Client: The target is a bacterial HPr domain-containing protein.

Target sequence: MQQVFVKFDDVDQVRNFVNVVNTVEANFELGSGRRIVDPKSILGVFALDLARPQRLVCDSDDSSMLEKISPFLVREKVG

Starting minibinder: SELKELYREFQRLAREYHDNFDDGEGLRRIKINLKKLARKLIRMSGEGDKWEEKLIKDEDYSAETVEALFEIIIDLFTELKKREEEKNQ

This is the structural model for those sequences.
């Protein structure tokens, strides 16, 4: 199980992220608290507050997932 | 800018859809507002004939039809953003 934070600056980055996530055979959750969505659904992603970094959880230990989503990664600690 | 304001409206509609996907009246309201948003974006694109045919084809009030409207709007935002970047070159 892996956990990272991602952020999107525009609609194009969201589309690219969803496309990448759809190439990975794993289960994902994006968001936290009462609003958690399936990042393989672009409509779900747009329901989140995209002005802030969002928590992405993946149930795979495969490190290739991190490489594929590296353009979207944020290194900020949750404060 | 008008494009940023329309993007905020798009995000509000996406949130409403996520919260109301199993409410038939809510879906109708969301579809109406998505069509209005798409028409504003189409006017900004200057390619009305290209995009209007896609909107007419989505006459059904199913959840799939709402999702198709979201995809058209995403395509419009992508195109307009690309043109804005080229203009600033």
């Amino acid at each position: 199980m892996q956990q990272v934070f991602v952020k999107f600056d525009d609609v194009d980055q969201v589309r690219n992220f969803v496309n990448v996530v759809n190439t990975v055979e794993a289960n994902f959750e994006l968001g936290s608290g009462r609003r958690i969505v399936d990042p393989k659904s672009i409509l779900g992603v747009f329901a989140l507050d995209l002005a802030r970094p969002q928590r992405l959880v993946c149930d795979s230990d495969d490190s290739s997932m991190l490489e594929k989503i590296s353009p979207f990664l944020v290194r900020e600690k949750v404060g | 800018s008008e494009l940023k304001e329309l993007y905020r409206e798009f995000q509000r509609l996406a949130r409403e859809y996520h919260d109301n996907f199993d409410d038939g009246e809510g879906l109708r309201r969301i579809k109406i507002n998505l069509k209005k948003l798409a028409r504003k974006l189409i006017r900004m694109s200057g390619e009305g004939d290209k995009w209007e045919e896609k909107l007419i084809k989505d006459e059904d009030y199913s959840a799939e039809t709402v999702e198709a409207l979201f995809e058209i709007i995403i395509d419009l935002f992508t195109e307009l953003k690309k043109r804005e970047e080229e203009k600033n070159q």

Consultant: The structures and binding effects discussed here may be plausible, but all are computed rather than measured.

Client: The first candidate makes the binder changes His18→Leu and Glu71→Met. How does it compare with the start?

Consultant: The pair is predicted to be neutral, so the start remains the reference, the best design so far. In helix 1, His18 lies against target Val37 and Ala47, while leucine meets Gly44 and Ala47. In helix 4, Met71 rests on target Ile42, which glutamate only grazes, but binder Phe77 loses target Val11. These gains and losses may cancel.

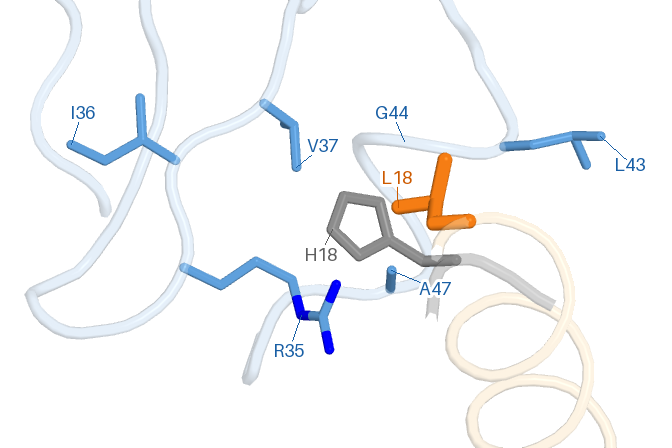
His18→Leu near target Val37, Gly44 and Ala47, with the old side chain gray, the new one orange and target residues blue. Only one of the repeated predictions is pictured each time, with dashes for its possible hydrogen bonds; a bond that most other predictions lack is treated as absent in the text.

Client: What about Ile74→Val with Asp75→Pro?

Consultant: This candidate is predicted to bind worse, and no reliable complex emerges. In the reference, Ile74 touches target Val11, Arg15, Ile42 and Phe46, and Asp75 forms a salt bridge with that arginine. Valine is shorter, while proline removes the charge and may distort helix 4, so either could contribute.

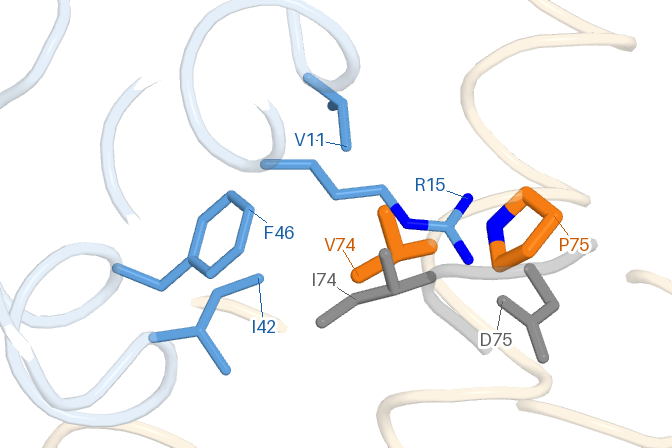
Ile74→Val and Asp75→Pro with target Val11, Arg15, Ile42 and Phe46.

Client: And Tyr7→Leu together with Glu71→Met?

Consultant: Predicted affinity rises, and this becomes the reference. Leu7 in helix 1 keeps tyrosine's contact with target Val11, and Met71 again settles on target Ile42, though binder Ile74 loses Val11. Both new side chains are nonpolar and face nonpolar partners, a plausible explanation, but neither can take the credit alone.

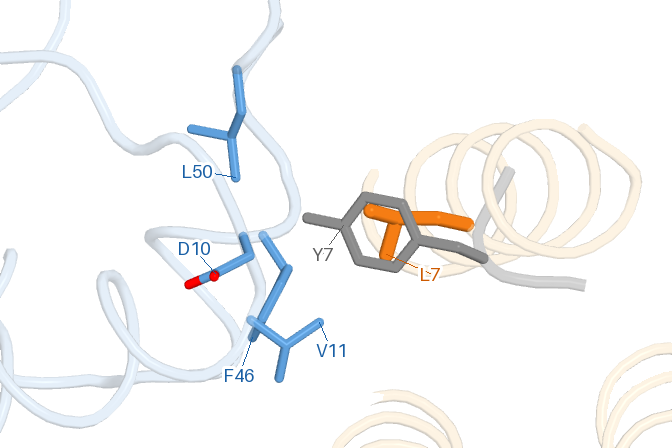
Tyr7→Leu beside target Asp10, Val11, Phe46 and Leu50.

Client: How do Gln11→Phe and Thr78→Arg fare?

Consultant: They come out behind in the prediction. Phe11 in helix 1 leans on target Phe46, which glutamine only brushes. In helix 4, Thr78 hydrogen-bonds to target Arg15; arginine instead pairs with target Asp12 but brings its positive charge close to Arg15, so repulsion may offset the salt bridge. Target Val11 also exchanges binder Phe77 for Ile74.

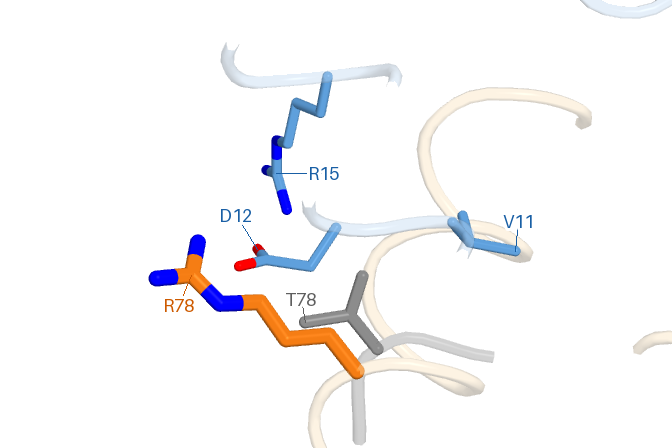
Thr78→Arg with target Val11, Asp12 and Arg15.

Client: What does Thr78→Ile do alone?

Consultant: It is predicted to be beneficial and joins the reference. The hydrogen bond to target Arg15 gives way to packing against Val11, Asp12 and Arg15. Even charged residues have nonpolar carbons in their side chains, and covering those along with the valine seems to be worth more than the polar bond.

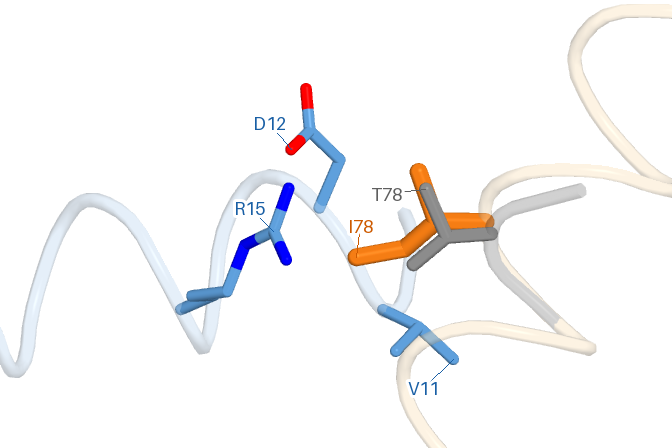
Thr78→Ile with target Val11, Asp12 and Arg15.

Client: And Asn33→Asp?

Consultant: Predicted affinity is essentially unchanged, and the reference keeps asparagine. Neither side chain at this helix 2 position has a lasting contact with the target, which probably explains why the added charge matters little.

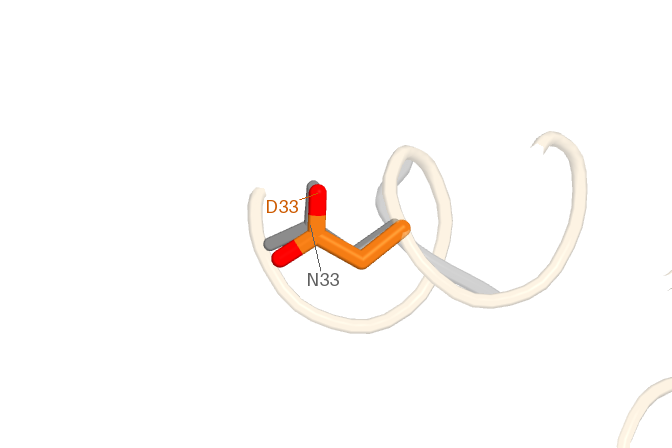
Asn33→Asp, with no target residue near enough to draw.

Client: What happens with Phe10→Val and Ile78→Tyr?

Consultant: Predicted affinity falls sharply, and the binder cannot be placed with confidence. In the reference, Phe10 in helix 1 meets target Phe46, and Ile78 fits against target Val11, Asp12 and Arg15. Valine may leave a gap and tyrosine may be too bulky, but there are no dependable new contacts to check that against.

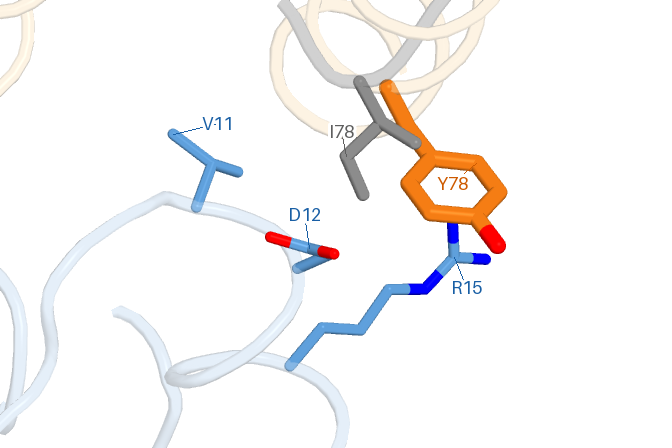
Ile78→Tyr near target Val11, Asp12 and Arg15.

Client: And Phe10→Met with Ile78→Phe, at the same positions?

Consultant: That candidate underperforms in silico. Met10 still reaches target Phe46, but Phe78 retains only Asp12 of isoleucine's target partners. Binder Arg15 shifts from target Arg35 to the Ala47 backbone, while binder Ala14 and Glu67 gain target Leu43 and Ser41, respectively. A ring may fit position 78 poorly, though losing the ring at 10 could also matter.

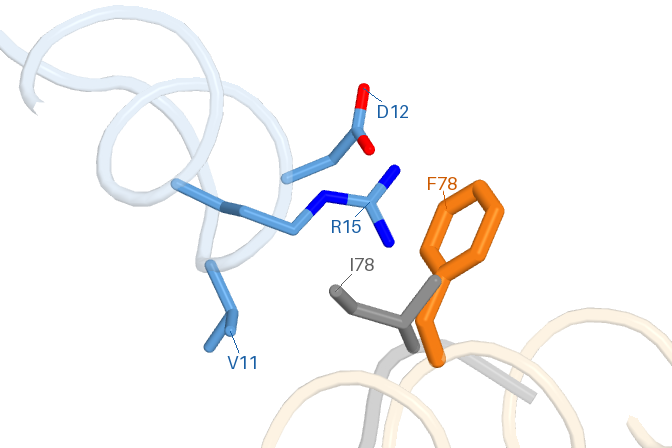
Ile78→Phe near target Val11, Asp12 and Arg15.

Client: What comes of Phe70→Trp and Lys81→His?

Consultant: Together they are predicted to be deleterious. Both sit in helix 4: Trp70 lies against target Leu43 as phenylalanine does, and His81 makes fuller contact with target Asp10 than lysine. The contacts do not explain the decline.

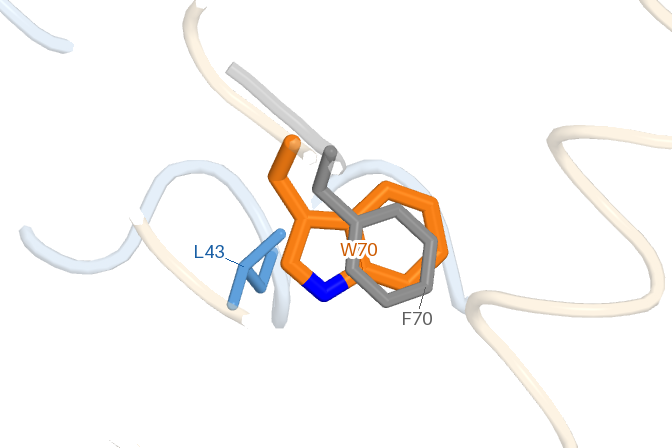
Phe70→Trp beside target Leu43.

Client: How about His18→Trp with Met71→Thr?

Consultant: The candidate is predicted to bind worse. Trp18 keeps target Val37 and Ala47 and adds Gly44, but lacks the hydrogen bond that His18 makes to target Arg35 in the current reference. The short, polar Thr71 loses target Ile42. Either loss might outweigh what the larger ring adds.

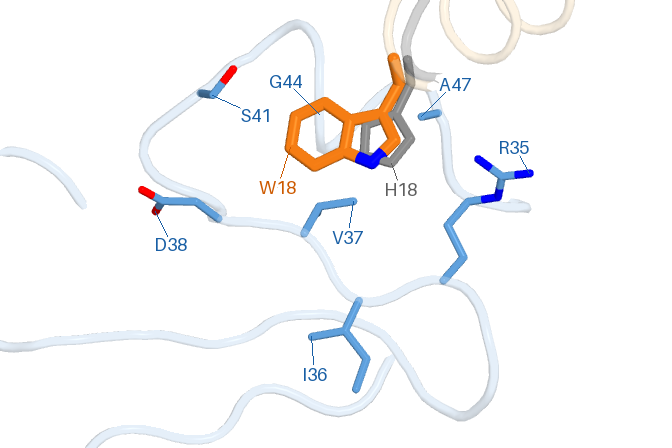
His18→Trp among target Arg35, Val37, Gly44 and Ala47.

Client: And His18→Leu with Ser62→Gly?

Consultant: This pair comes out ahead in the prediction, and both are carried forward. Leu18 gives up histidine's contacts and only skims target Leu43, Gly44 and Ala47, and binder Ala14 loses target Phe46. However, new hydrogen bonds reach the target backbone, from binder Gln11 to Phe46 and Leu48, and from binder Arg15 to Ala47. Helix 1 may be settling differently. Loop position 62 has no stable target contact before or after, yet glycine could contribute indirectly, especially as the earlier pair containing Leu18 is neutral.

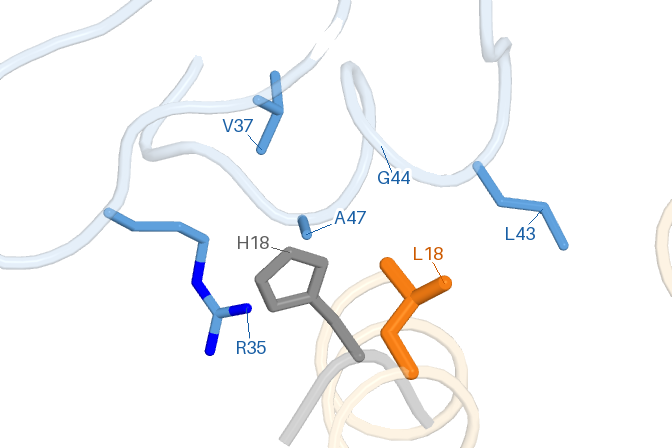
His18→Leu with target Arg35, Leu43, Gly44 and Ala47.

Client: What is the effect of Ala14→Gly and Leu18→Met?

Consultant: They are predicted to be strongly deleterious. Met18 sits more fully on target Gly44 and Ala47, while position 14 trades a faint touch on target Leu43 for one on Ala47. Binder Gln11 and Arg15 lose their bonds to the target backbone at Phe46 and Ala47, and binder Tyr17 leaves Leu43. Glycine may loosen helix 1, or the longer methionine may displace it.

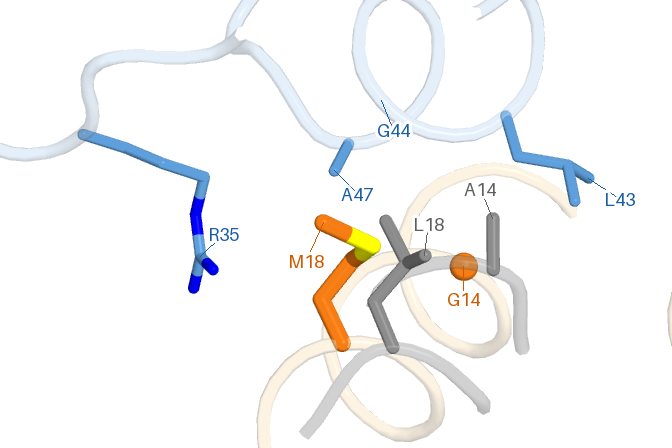
Ala14→Gly and Leu18→Met near target Leu43, Gly44 and Ala47.

Client: What about Gln11→Lys and Phe70→Asn?

Consultant: Predicted affinity drops a long way. Lys11 rests on target Phe46 without glutamine's backbone bonds, and Asn70 puts a polar amide against target Ile42 and Leu43, where a ring previously covers the leucine. Binder Phe10 and Ala14 gain packing, but binder Arg15 and Phe77 lose their links to target Ala47 and Val11. Both changes plausibly mismatch their surroundings.

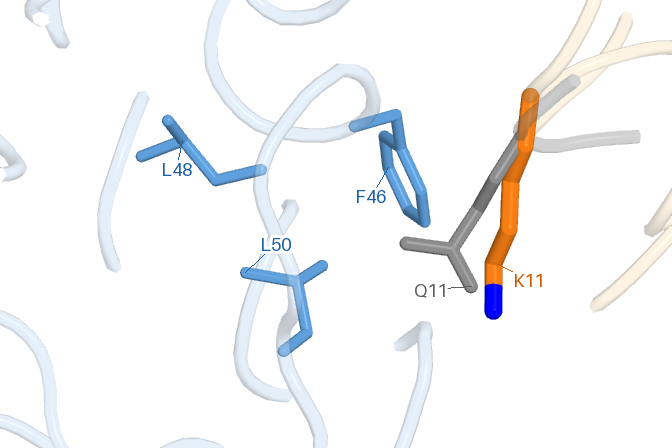
Gln11→Lys beside target Phe46, Leu48 and Leu50.

Client: And the charge reversal Glu85→Arg?

Consultant: It comes out level in the prediction, so Glu85 stays. This helix 4 glutamate is near the similarly charged target Asp10, and arginine turns that encounter into a salt bridge. The pairing may count for little because water screens charges near the binder's end.

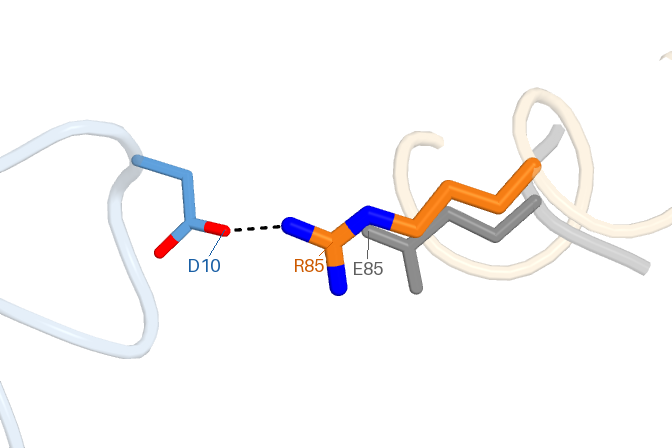
Glu85→Arg beside target Asp10.

Client: How does Leu7→Met compare?

Consultant: It underperforms the reference in silico. Leucine nestles against target Val11, whereas methionine hardly reaches it. As this is the only change, it suggests that being nonpolar is insufficient here, and that branched leucine fits better than a flexible, unbranched chain.

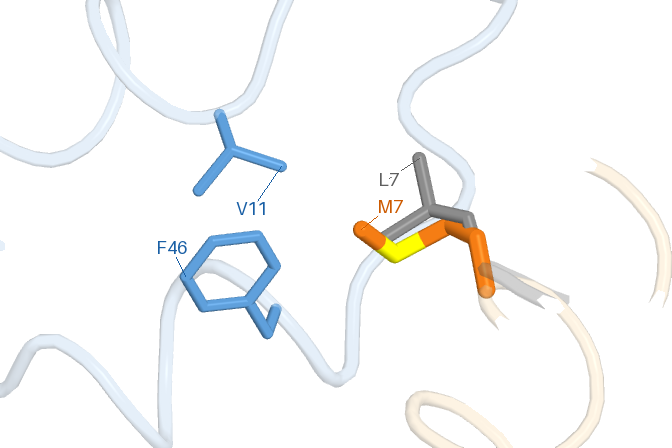
Leu7→Met with target Val11 and Phe46.

Client: And Gln11→Leu alone?

Consultant: It is predicted to bind far worse. Leucine touches target Phe46, but its side chain cannot hydrogen-bond to the backbone of Phe46 and Leu48. Extra packing by binder Ala14 and Leu18, on target Phe46 and Ala47, fails to compensate. Glutamine's amide, both donor and acceptor, therefore seems important, consistent with the setbacks for candidates carrying phenylalanine or lysine here.

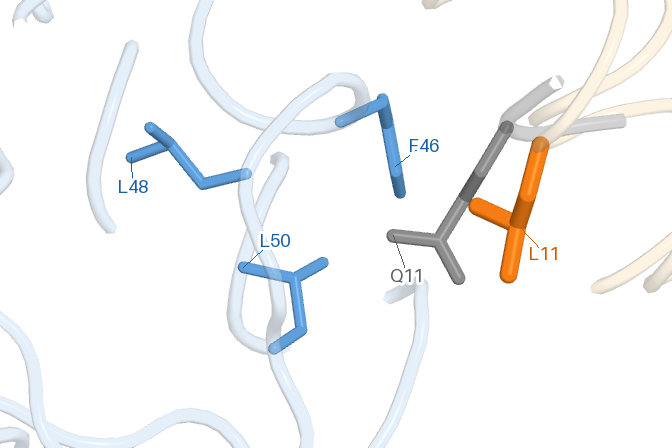
Gln11→Leu beside target Phe46, Leu48 and Leu50.

Client: What do Phe10→Trp and Phe70→Tyr give?

Consultant: They fall far behind in the prediction, with no trustworthy bound arrangement. The reference phenylalanines lie on target Phe46 and Leu43, respectively. Both replacements remain aromatic but add bulk and a polar group, which this nonpolar patch may not accommodate. Their separate effects are unknown.

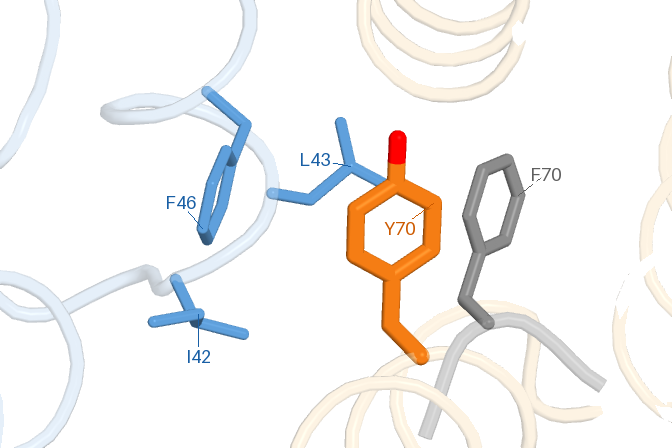
Phe70→Tyr near target Ile42, Leu43 and Phe46.

Client: How about Ile78→Pro with Lys81→Met?

Consultant: Predicted affinity falls steeply. Pro78 keeps contact with target Val11, Asp12 and Arg15, Met81 loses only a glancing touch on target Asp10, and binder Ile74 even gains target Arg15. The contacts explain little. A likelier cause is strain in helix 4, since proline lacks the backbone NH that helical hydrogen bonding needs.

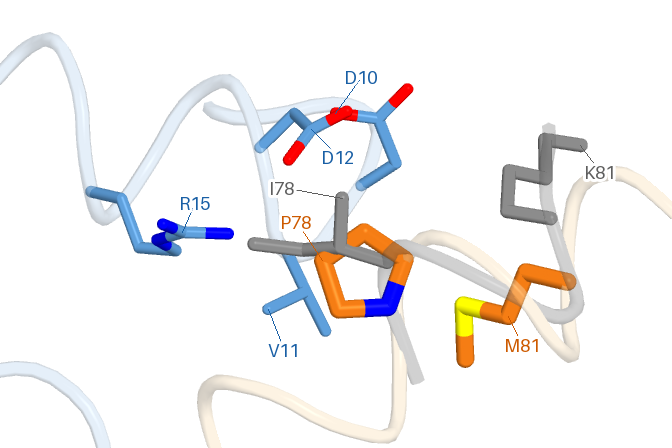
Ile78→Pro and Lys81→Met with target Asp10, Val11, Asp12 and Arg15.

Client: And Glu16→Leu with Lys81→Gln?

Consultant: This candidate outperforms the reference in silico and replaces it. Where lysine merely brushes target Asp10, Gln81 lies against Asp10 and Val11 and hydrogen-bonds to the Val11 backbone. That is an appealing explanation, but Leu16 could help indirectly, perhaps by stabilizing helix 1, although like the glutamate it has no persistent target contact.

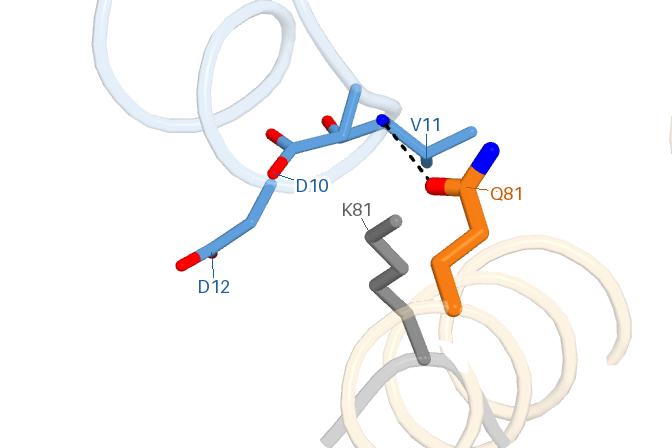
Lys81→Gln beside target Asp10, Val11 and Asp12.

Client: Which design is best overall?

Consultant: That latest reference, which is predicted to bind far better than the start and has a confidently modelled interface. It carries Tyr7→Leu, Glu16→Leu, His18→Leu, Ser62→Gly, Glu71→Met, Thr78→Ile and Lys81→Gln.

Final sequence: SELKELLREFQRLARLYLDNFDDGEGLRRIKINLKKLARKLIRMSGEGDKWEEKLIKDEDYGAETVEALFMIIIDLFIELQKREEEKNQ

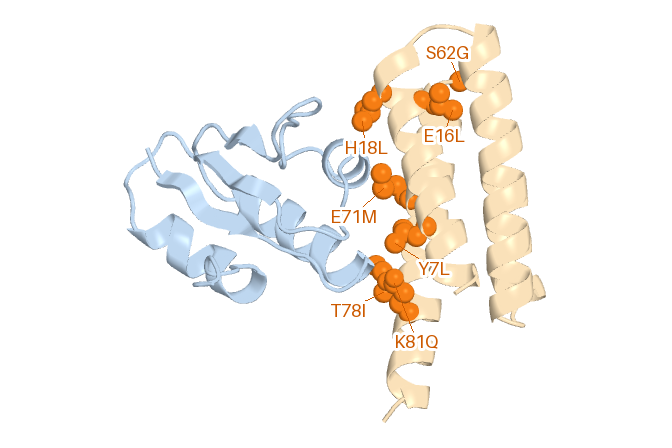
The whole final complex, with the target pale blue, the binder pale orange and side chains that differ from the start as orange spheres.

Client: So what does this target want from a binder?

Consultant: The predictions favor a closely fitted nonpolar face on helices 1 and 4. Binder Leu7, Phe77 and Ile78 gather around target Val11; binder Phe10, Met71 and Ile74 cover target Phe46 and Ile42 between them; and binder Tyr17, Leu18 and Phe70 meet target Leu43. Single changes support branched aliphatic side chains at 7 and 78, while the case for phenylalanine at 10 and 70 rests on paired changes.

Around that face, they favor polar side chains that reach the target backbone: most clearly Gln11 to Phe46 and Leu48, and more tentatively Arg15 to Ala47 and Gln81 to Val11. Binder Asp19 and Asp75 retain salt bridges to target Arg35 and Arg15, although adding one from position 85 brings no predicted gain.

They argue against losing the amide at 11 and, on the evidence of paired changes, against proline in helix 4, glycine at 14, larger rings at 10 and 70, and aromatic or positive side chains at 78.